# Substitutions in a minibinder against a HicB family protein

The target was a bacterial HicB family protein.

Target sequence: MNTADRYTYRVVWSDEDQEYVGTVAELPSLSWLAADSAEALVGIRRLAADVVKDMEAAGETPPLPLHDRHYSGKFQVRIPPEIHRRLALEAAEDHISLNRLIAARLA

Starting minibinder sequence: GAELEAVKEGNRYYLALKYKKGKISVAAVLNALTGKLKIAWSERAEKLPKSVKEKIAEKFEEFKKKVIKNPEKLEEYVEEAREELEEVLDDYFN

Predicted structure:
Amino acid sequence: MNTADRYTYRVVWSDEDQEYVGTVAELPSLSWLAADSAEALVGIRRLAADVVKDMEAAGETPPLPLHDRHYSGKFQVRIPPEIHRRLALEAAEDHISLNRLIAARLA
Amino acid sequence: GAELEAVKEGNRYYLALKYKKGKISVAAVLNALTGKLKIAWSERAEKLPKSVKEKIAEKFEEFKKKVIKNPEKLEEYVEEAREELEEVLDDYFN
Repeated sequence: MNTADRYTYRVVWSDEDQEYVGTVAELPSLSWLAADSAEALVGIRRLAADVVKDMEAAGETPPLPLHDRHYSGKFQVRIPPEIHRRLALEAAEDHISLNRLIAARLA
Repeated sequence: GAELEAVKEGNRYYLALKYKKGKISVAAVLNALTGKLKIAWSERAEKLPKSVKEKIAEKFEEFKKKVIKNPEKLEEYVEEAREELEEVLDDYFN
């Protein structure tokens, strides 16, 4: 049972590197380049698993996989004041709360 | 040429070596608390002669010793390692 098996991986082509780049969301400092996209995926998965194993051996808690995390639905964002003003005015004109307006826009 | 990137996150340094001639890629992860260094070789890098791979590993070990002792000089040590790794690979491929 390796926590890294449940991580979120991506493989994208990089024009700069002229190779595929494998990345993992939970360990953003890791990357793995390969000429073949399947090889990039296998490489980044192996690297992430090794890092998790090292963390566990050192008594550190590896990052929780993104899809295993609890999300309450409450969070804060910082947005430009002009955007905040525009959203607040629109919500008032529509006779709904700012929260309801934003939730509808994000759906 | 050779590019070497290094990022410190938490207790670890993550290094990525890219050598364009022959498209060699090597990743290294250094645990700054334990001193453990792990090197991951791309398929092309695995095919390098053992002596070349040992020289590459030696340069990562030298980097480790320096950065653990003086972490504030990270960028200086990264450039030193980059130059040395480039020389190792240039010697093999030229």

All structures and binding changes described here were predicted by computation, and none was observed in an experiment.

Design 1. A40L enlarged an alanine in the binder's fourth strand that rested against the target's Trp32. Predicted affinity turned out about unchanged, and the starting design was retained. Leucine still touched Trp32 and also reached the target's Arg46 and Leu47. There appeared to be room for a larger nonpolar side chain, but little reward for filling it.

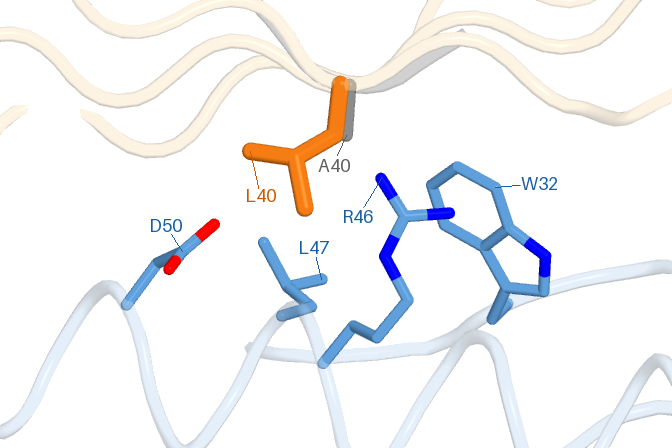
A40L beside the target's Trp32, Arg46, Leu47 and Asp50, with the old side chain gray, the new one orange and target residues blue. In every panel, a dashed line is a polar contact in that particular model; the text counts only contacts that most of the models share.

Design 2. K20H replaced a binder loop lysine that had no lasting contact with the target. The substitution was predicted to render the binder less potent than the starting design and was dropped. The variant could not be placed on the target with confidence, and the contacts did not explain why.

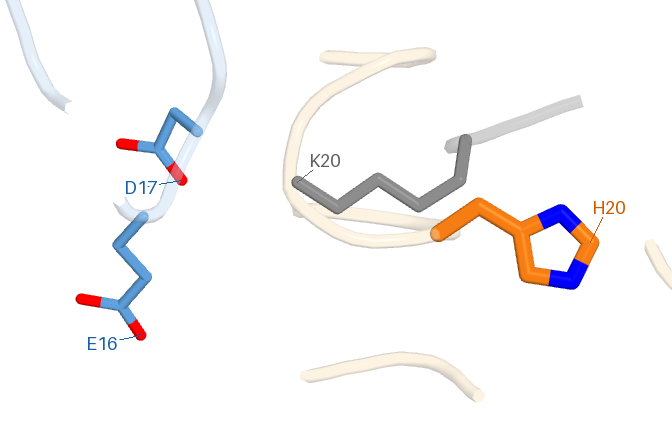
K20H, shown with the target's Glu16 and Asp17.

Design 3. R12M changed an arginine in the binder's second strand that formed salt bridges with the target's Asp54 and Glu60 and lay against its Met55. The variant's modelled engagement with the target faded, so Arg12 stayed. No reliable bound arrangement emerged. Methionine is long and flexible but uncharged, which suggested that the loss of charge pairing was responsible.

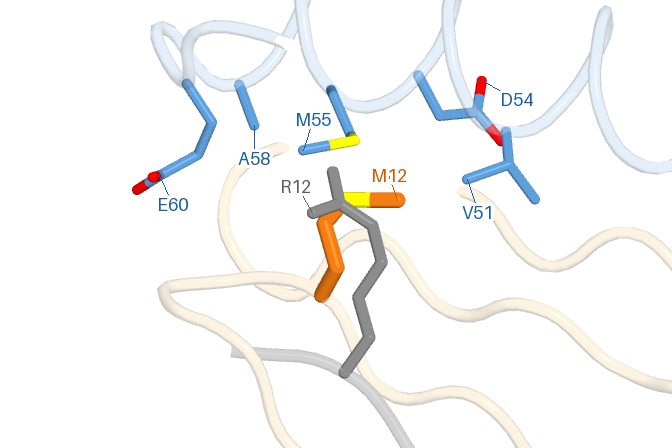
R12M, shown with the target's Asp54, Met55 and Glu60.

Design 4. R12L put a branched, nonpolar residue in place of the same arginine, the partner of the target's Asp54, Met55 and Glu60. In the predictions, this binder underperformed the starting design and was set aside. Its position on the target was uncertain. Leucine might have suited Met55, but like methionine it had no charge to offer the acidic residues nearby.

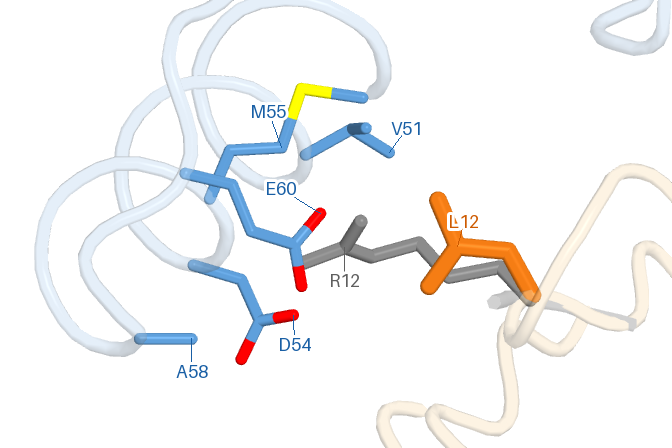
R12L laid onto the earlier design's pose, with the target's Asp54, Met55 and Glu60.

Design 5. S42W introduced a large aromatic side chain at a binder loop serine that sat against the target's Trp32. With this substitution, affinity was expected to decrease, and serine was retained. The complex was not modelled confidently. Aromatic rings can stack favorably, but this spot may have lacked the room for another tryptophan.

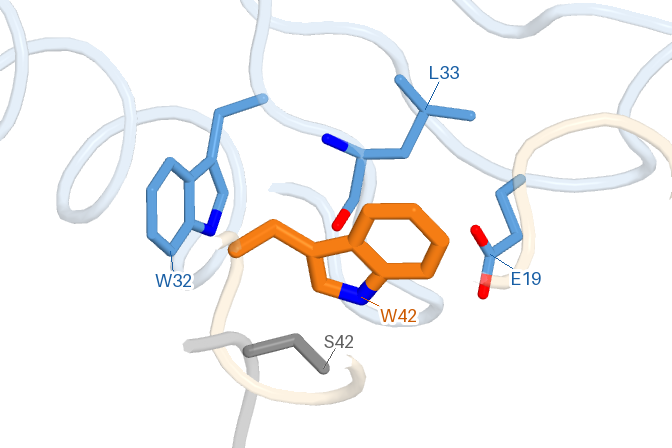
S42W, shown with the target's Glu19, Trp32 and Leu33.

Design 6. K38M replaced a lysine in the binder's fourth strand that leaned on the target's Asp50 and formed a salt bridge with it. The binder was now predicted to bind far more readily and became the best design so far. Met38 lay along Asp50, Val51 and Asp54 of a target helix, while the binder's Ala27 lost contact with the target's Trp32. An exposed salt bridge often contributes little because water competes for the charges, so covering the helix around Val51 with a nonpolar chain was plausibly worth more.

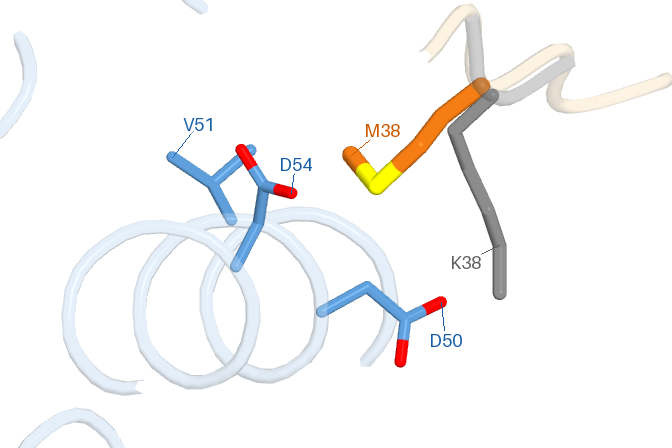
K38M, shown with the target's Asp50, Val51 and Asp54.

Design 7. S42T added a methyl group to the binder's Ser42, which in the K38M design only grazed the target's Trp32 and Leu33. Computed affinity turned out higher, and S42T was carried forward with K38M. Threonine settled against Trp32, although a hydrogen bond from the binder's Asn11 to the target's Glu60 disappeared. The methyl probably improved the fit against the ring while preserving the hydroxyl.

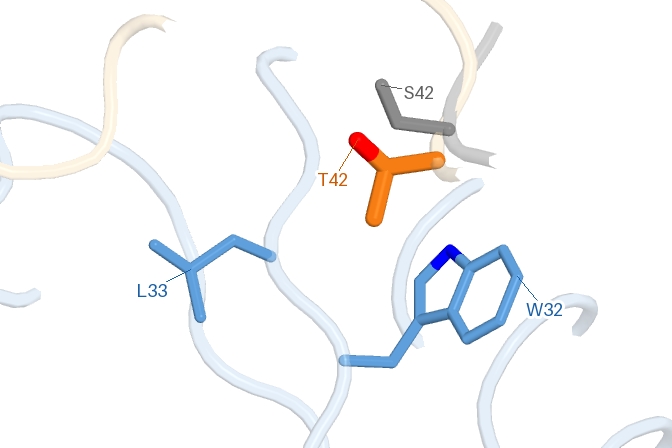
S42T, shown with the target's Trp32 and Leu33.

Design 8. A40D placed a negative charge where the binder's Ala40 met the target's Trp32. The substitution was predicted to make the binder far less potent than the best design so far, so alanine stayed. No dependable complex was obtained. Since the larger leucine had been tolerated, the likely problem was the cost of stripping water from a carboxylate beside a nonpolar surface.

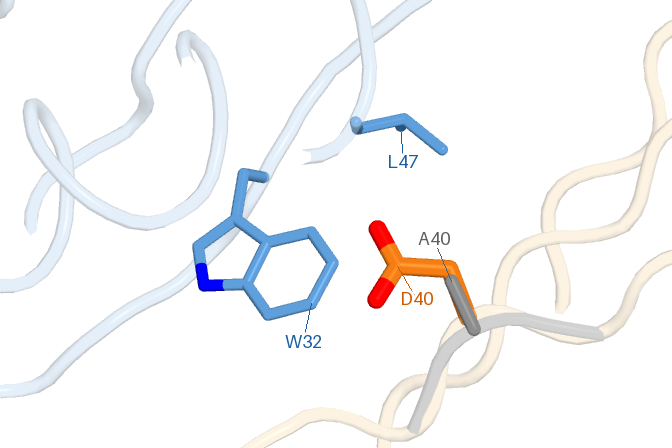
A40D laid onto the earlier design's pose, with the target's Trp32 and Leu47.

Design 9. T42V exchanged the hydroxyl of the binder's Thr42, which contacted the target's Trp32, for a methyl group. The variant's predicted engagement faded sharply, and threonine was kept. The way it sat on the target could not be established. Valine and threonine are nearly the same shape, so the hydroxyl seemed to matter, perhaps through water or the loop's conformation, although it showed no hydrogen bond to the target.

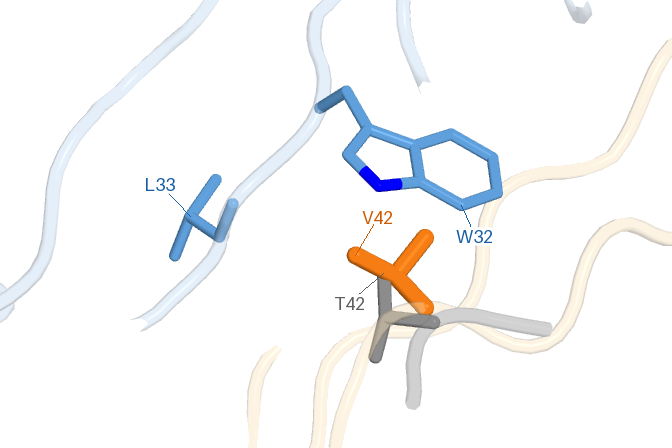
T42V laid onto the earlier design's pose, with the target's Trp32 and Leu33.

Design 10. E43S removed a negative charge in the binder's first helix that lay close to the target's similarly charged Glu39. By prediction, the binder performed like the best design so far, and the substitution was not adopted. Ser43 made a hydrogen bond to Glu39, and the binder's Asn11 regained its bond to the target's Glu60. Solvent may already have screened the repulsion, leaving little to gain.

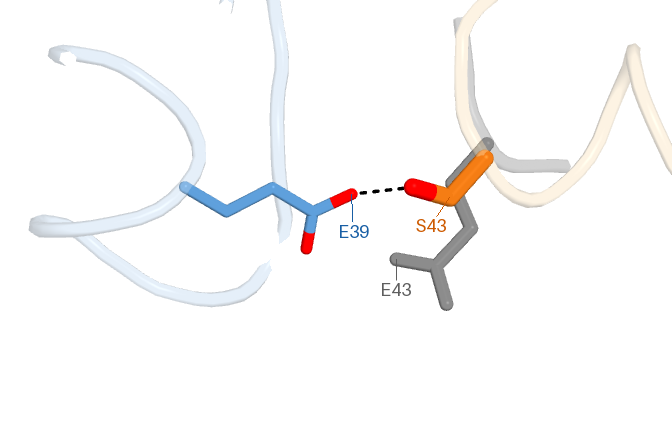
E43S, shown with the target's Glu39.

Design 11. S25F put an aromatic ring on the binder's third strand, where serine touched the target's Leu33. Affinity was expected to increase, and S25F joined K38M and S42T in the best design so far. Phe25 spread across the target's Ser31, Trp32 and Leu33. Elsewhere, the binder's Glu9 met the target's Pro28, its Asn11 hydrogen-bonded to the target's Glu60, and its Glu3 drew near the like charge of the target's Asp17. Wider coverage of the hydrophobic target strand was the likely benefit.

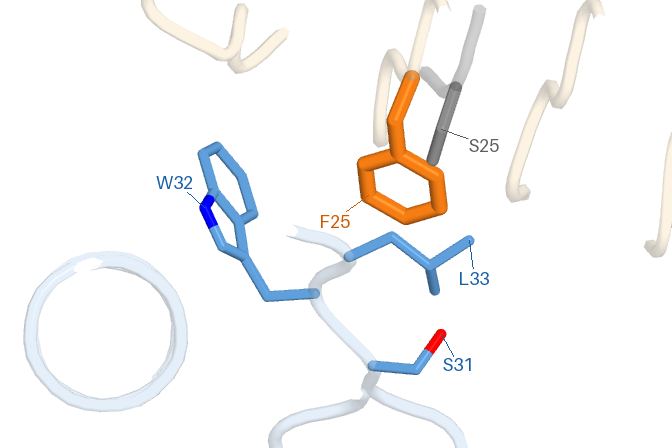
S25F, shown with the target's Ser31, Trp32 and Leu33.

Design 12. E43S was tried again, now alongside Phe25, with the binder's Glu43 still near the target's Glu39. The binder was predicted to bind about as before, so glutamate remained. Serine again hydrogen-bonded to Glu39. The same result in both backgrounds suggested that this pair of like charges was not limiting the design.

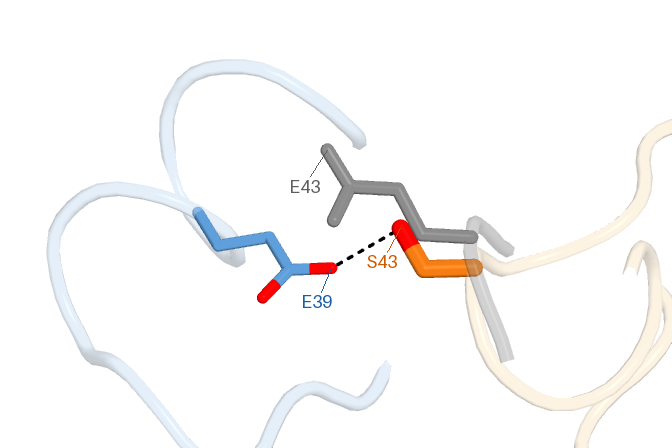
E43S in close-up with the target's Glu39.

Design 13. R12F swapped the binder's Arg12, which paired with the target's Asp54 and Glu60 and touched its Met55, for an aromatic residue. Predicted affinity turned out much lower, and arginine was retained. Phe12 rested against Met55 and Glu60 but could not form salt bridges. The binder's Glu9 also let go of the target's Pro28, and its Lys23 of the target's Gln18 and Glu19. Nonpolar contact apparently could not stand in for the charge.

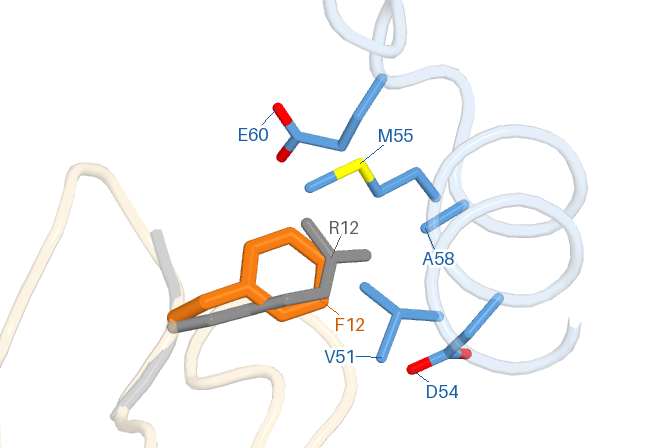
R12F, shown with the target's Asp54, Met55 and Glu60.

Design 14. V29N introduced a polar amide on the binder's third strand, where valine met the target's Val51. The substitution was computed to leave the binder far less potent than the best design so far and was discarded. No trustworthy binding arrangement was found. Asparagine probably gave up a hydrophobic contact while bringing hydrogen-bonding groups that the Val51 side chain could not satisfy.

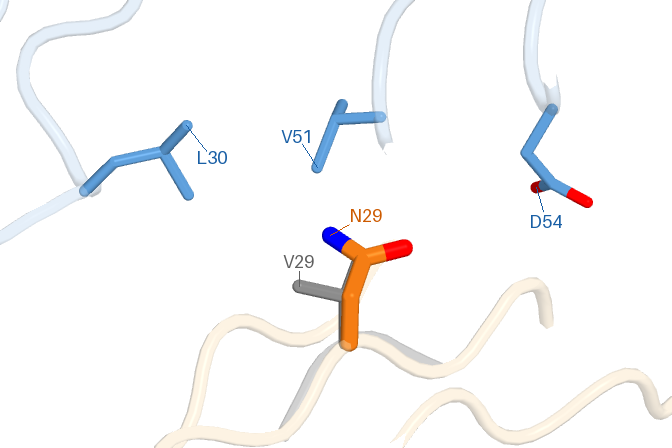
V29N, shown with the target's Leu30, Val51 and Asp54.

Design 15. R12N put a short, neutral, polar residue where the binder's arginine reached the target's Asp54, Met55 and Glu60. The variant's modelled engagement fell steeply, so Arg12 again stayed. Its placement on the target was unreliable. Together with methionine, leucine and phenylalanine, this result suggested that the position needed positive charge, probably with arginine's reach.

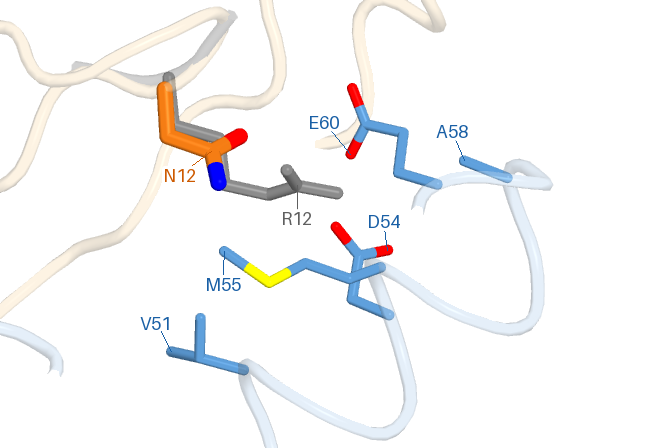
R12N laid onto the earlier design's pose, with the target's Asp54, Met55 and Glu60.

Design 16. F25L replaced the binder's ring over the target's Ser31, Trp32 and Leu33 with a smaller aliphatic side chain. In the predictions, the binder underperformed the best design so far by a wide margin, and Phe25 was kept. Leucine reached only Leu33, and the binder's Lys18 no longer lay against the target's Asp17 and Leu33. Hydrophobicity alone seemed insufficient: neither leucine nor serine spanned the surface that the broad, flat ring covered.

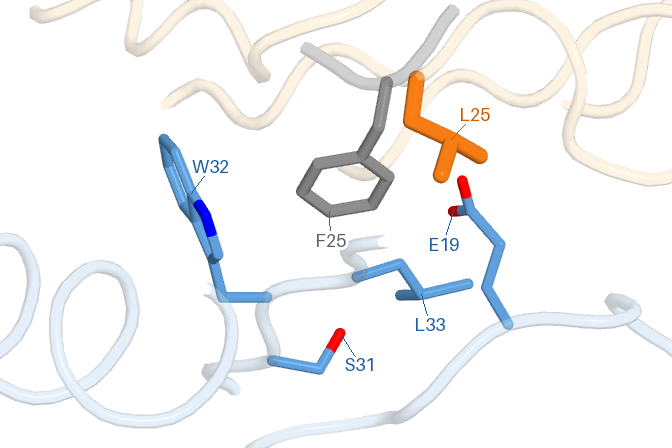
F25L, shown with the target's Glu19, Ser31, Trp32 and Leu33.

Design 17. L33I altered the binder's own Leu33, a loop residue that only brushed the target's Glu60. Affinity was expected to stay roughly level, and the substitution was not carried forward. Isoleucine made no persistent target contact, and the binder's Asn11 lost its hydrogen bond to Glu60. Both lost interactions therefore appeared to contribute little.

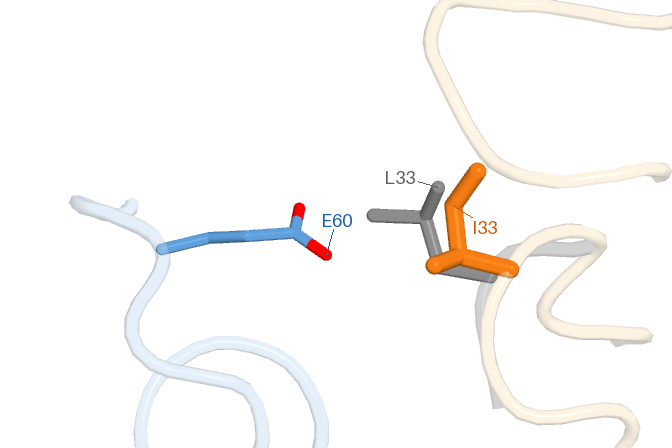
The binder's L33I, shown with the target's Glu60.

Design 18. T42I placed a larger, wholly nonpolar side chain where the binder's Thr42 met the target's Trp32. The binder was now predicted to bind less readily, so threonine stayed. Isoleucine kept the Trp32 contact, while the binder's Glu9 parted from the target's Pro28. This again pointed to a role for the hydroxyl. The penalty was milder than with valine, but Phe25 had been added in between, so the two were not directly comparable.

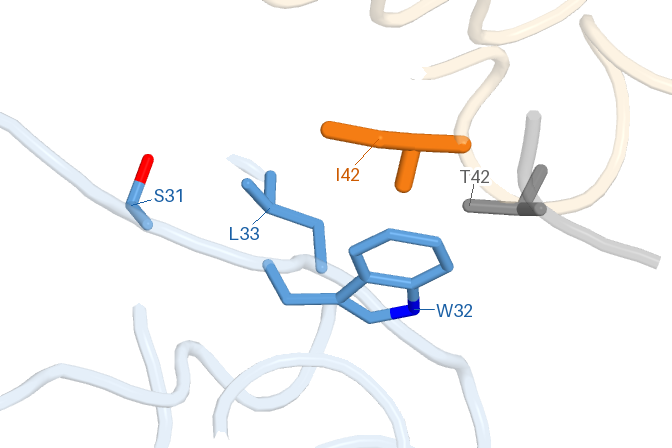
T42I, shown with the target's Ser31, Trp32 and Leu33.

Design 19. Y14N shortened a tyrosine in the binder's second strand that lay against the target's Ser29 and Leu30. Computed affinity turned out about the same, and tyrosine was retained. Asn14 preserved those contacts and added a hydrogen bond to Ser29. The binder's Glu9 gained contact with Ser29, including a bond to its backbone, and its Lys21 reached the target's Asp17, while its Lys23 left the target's Gln18 and Glu19. These gains and losses may have balanced out.

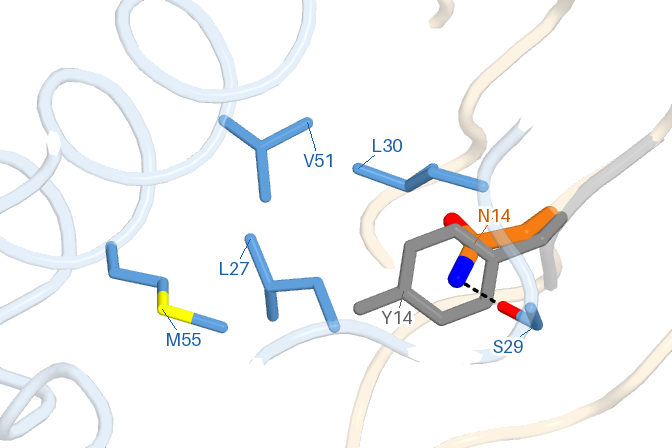
Y14N, shown with the target's Ser29, Leu30 and Val51.

The best design overall was design 11, which combined K38M, S42T and S25F. It ranked far above the starting design in predicted binding, and its interface was modelled with confidence.

Final sequence: GAELEAVKEGNRYYLALKYKKGKIFVAAVLNALTGKLMIAWTERAEKLPKSVKEKIAEKFEEFKKKVIKNPEKLEEYVEEAREELEEVLDDYFN

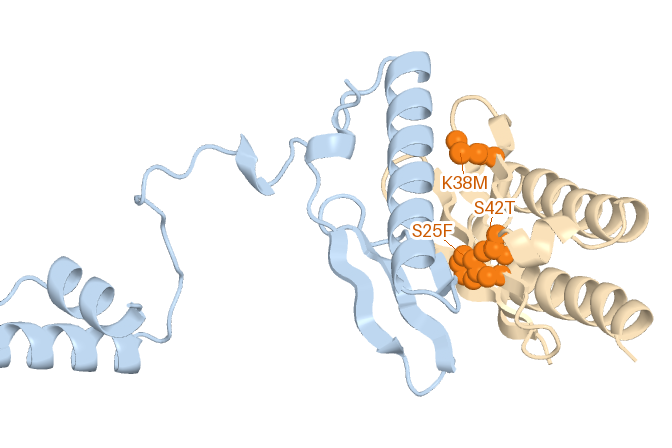
The whole final complex, with the target pale blue, the binder pale orange and the side chains that differ from the start as orange spheres.

The predictions favored a binder that covered the target's Trp32 and Leu33 with well-fitted side chains. That meant an aromatic ring at binder position 25, a nonpolar residue such as alanine or leucine at 40, and a small residue with a hydroxyl at 42, where threonine did best. Along the target helix around Val51, they favored nonpolar residues, with valine at binder position 29 and methionine at 38.

The value of charge depended on its place. The binder's Arg12, paired with the target's Asp54 and Glu60, outranked every replacement tried, whereas trading the salt bridge of the binder's Lys38 for methionine brought a large predicted gain. The substitutions at binder positions 14, 33 and 43 made little difference, even when they added hydrogen bonds.

The predictions argued against a neutral residue at binder position 12, a polar amide at 29, a negative charge at 40, a smaller side chain in place of the ring at 25, and bulky or hydroxyl-free residues at 42. They also favored lysine over histidine at binder position 20, for reasons the contacts did not reveal.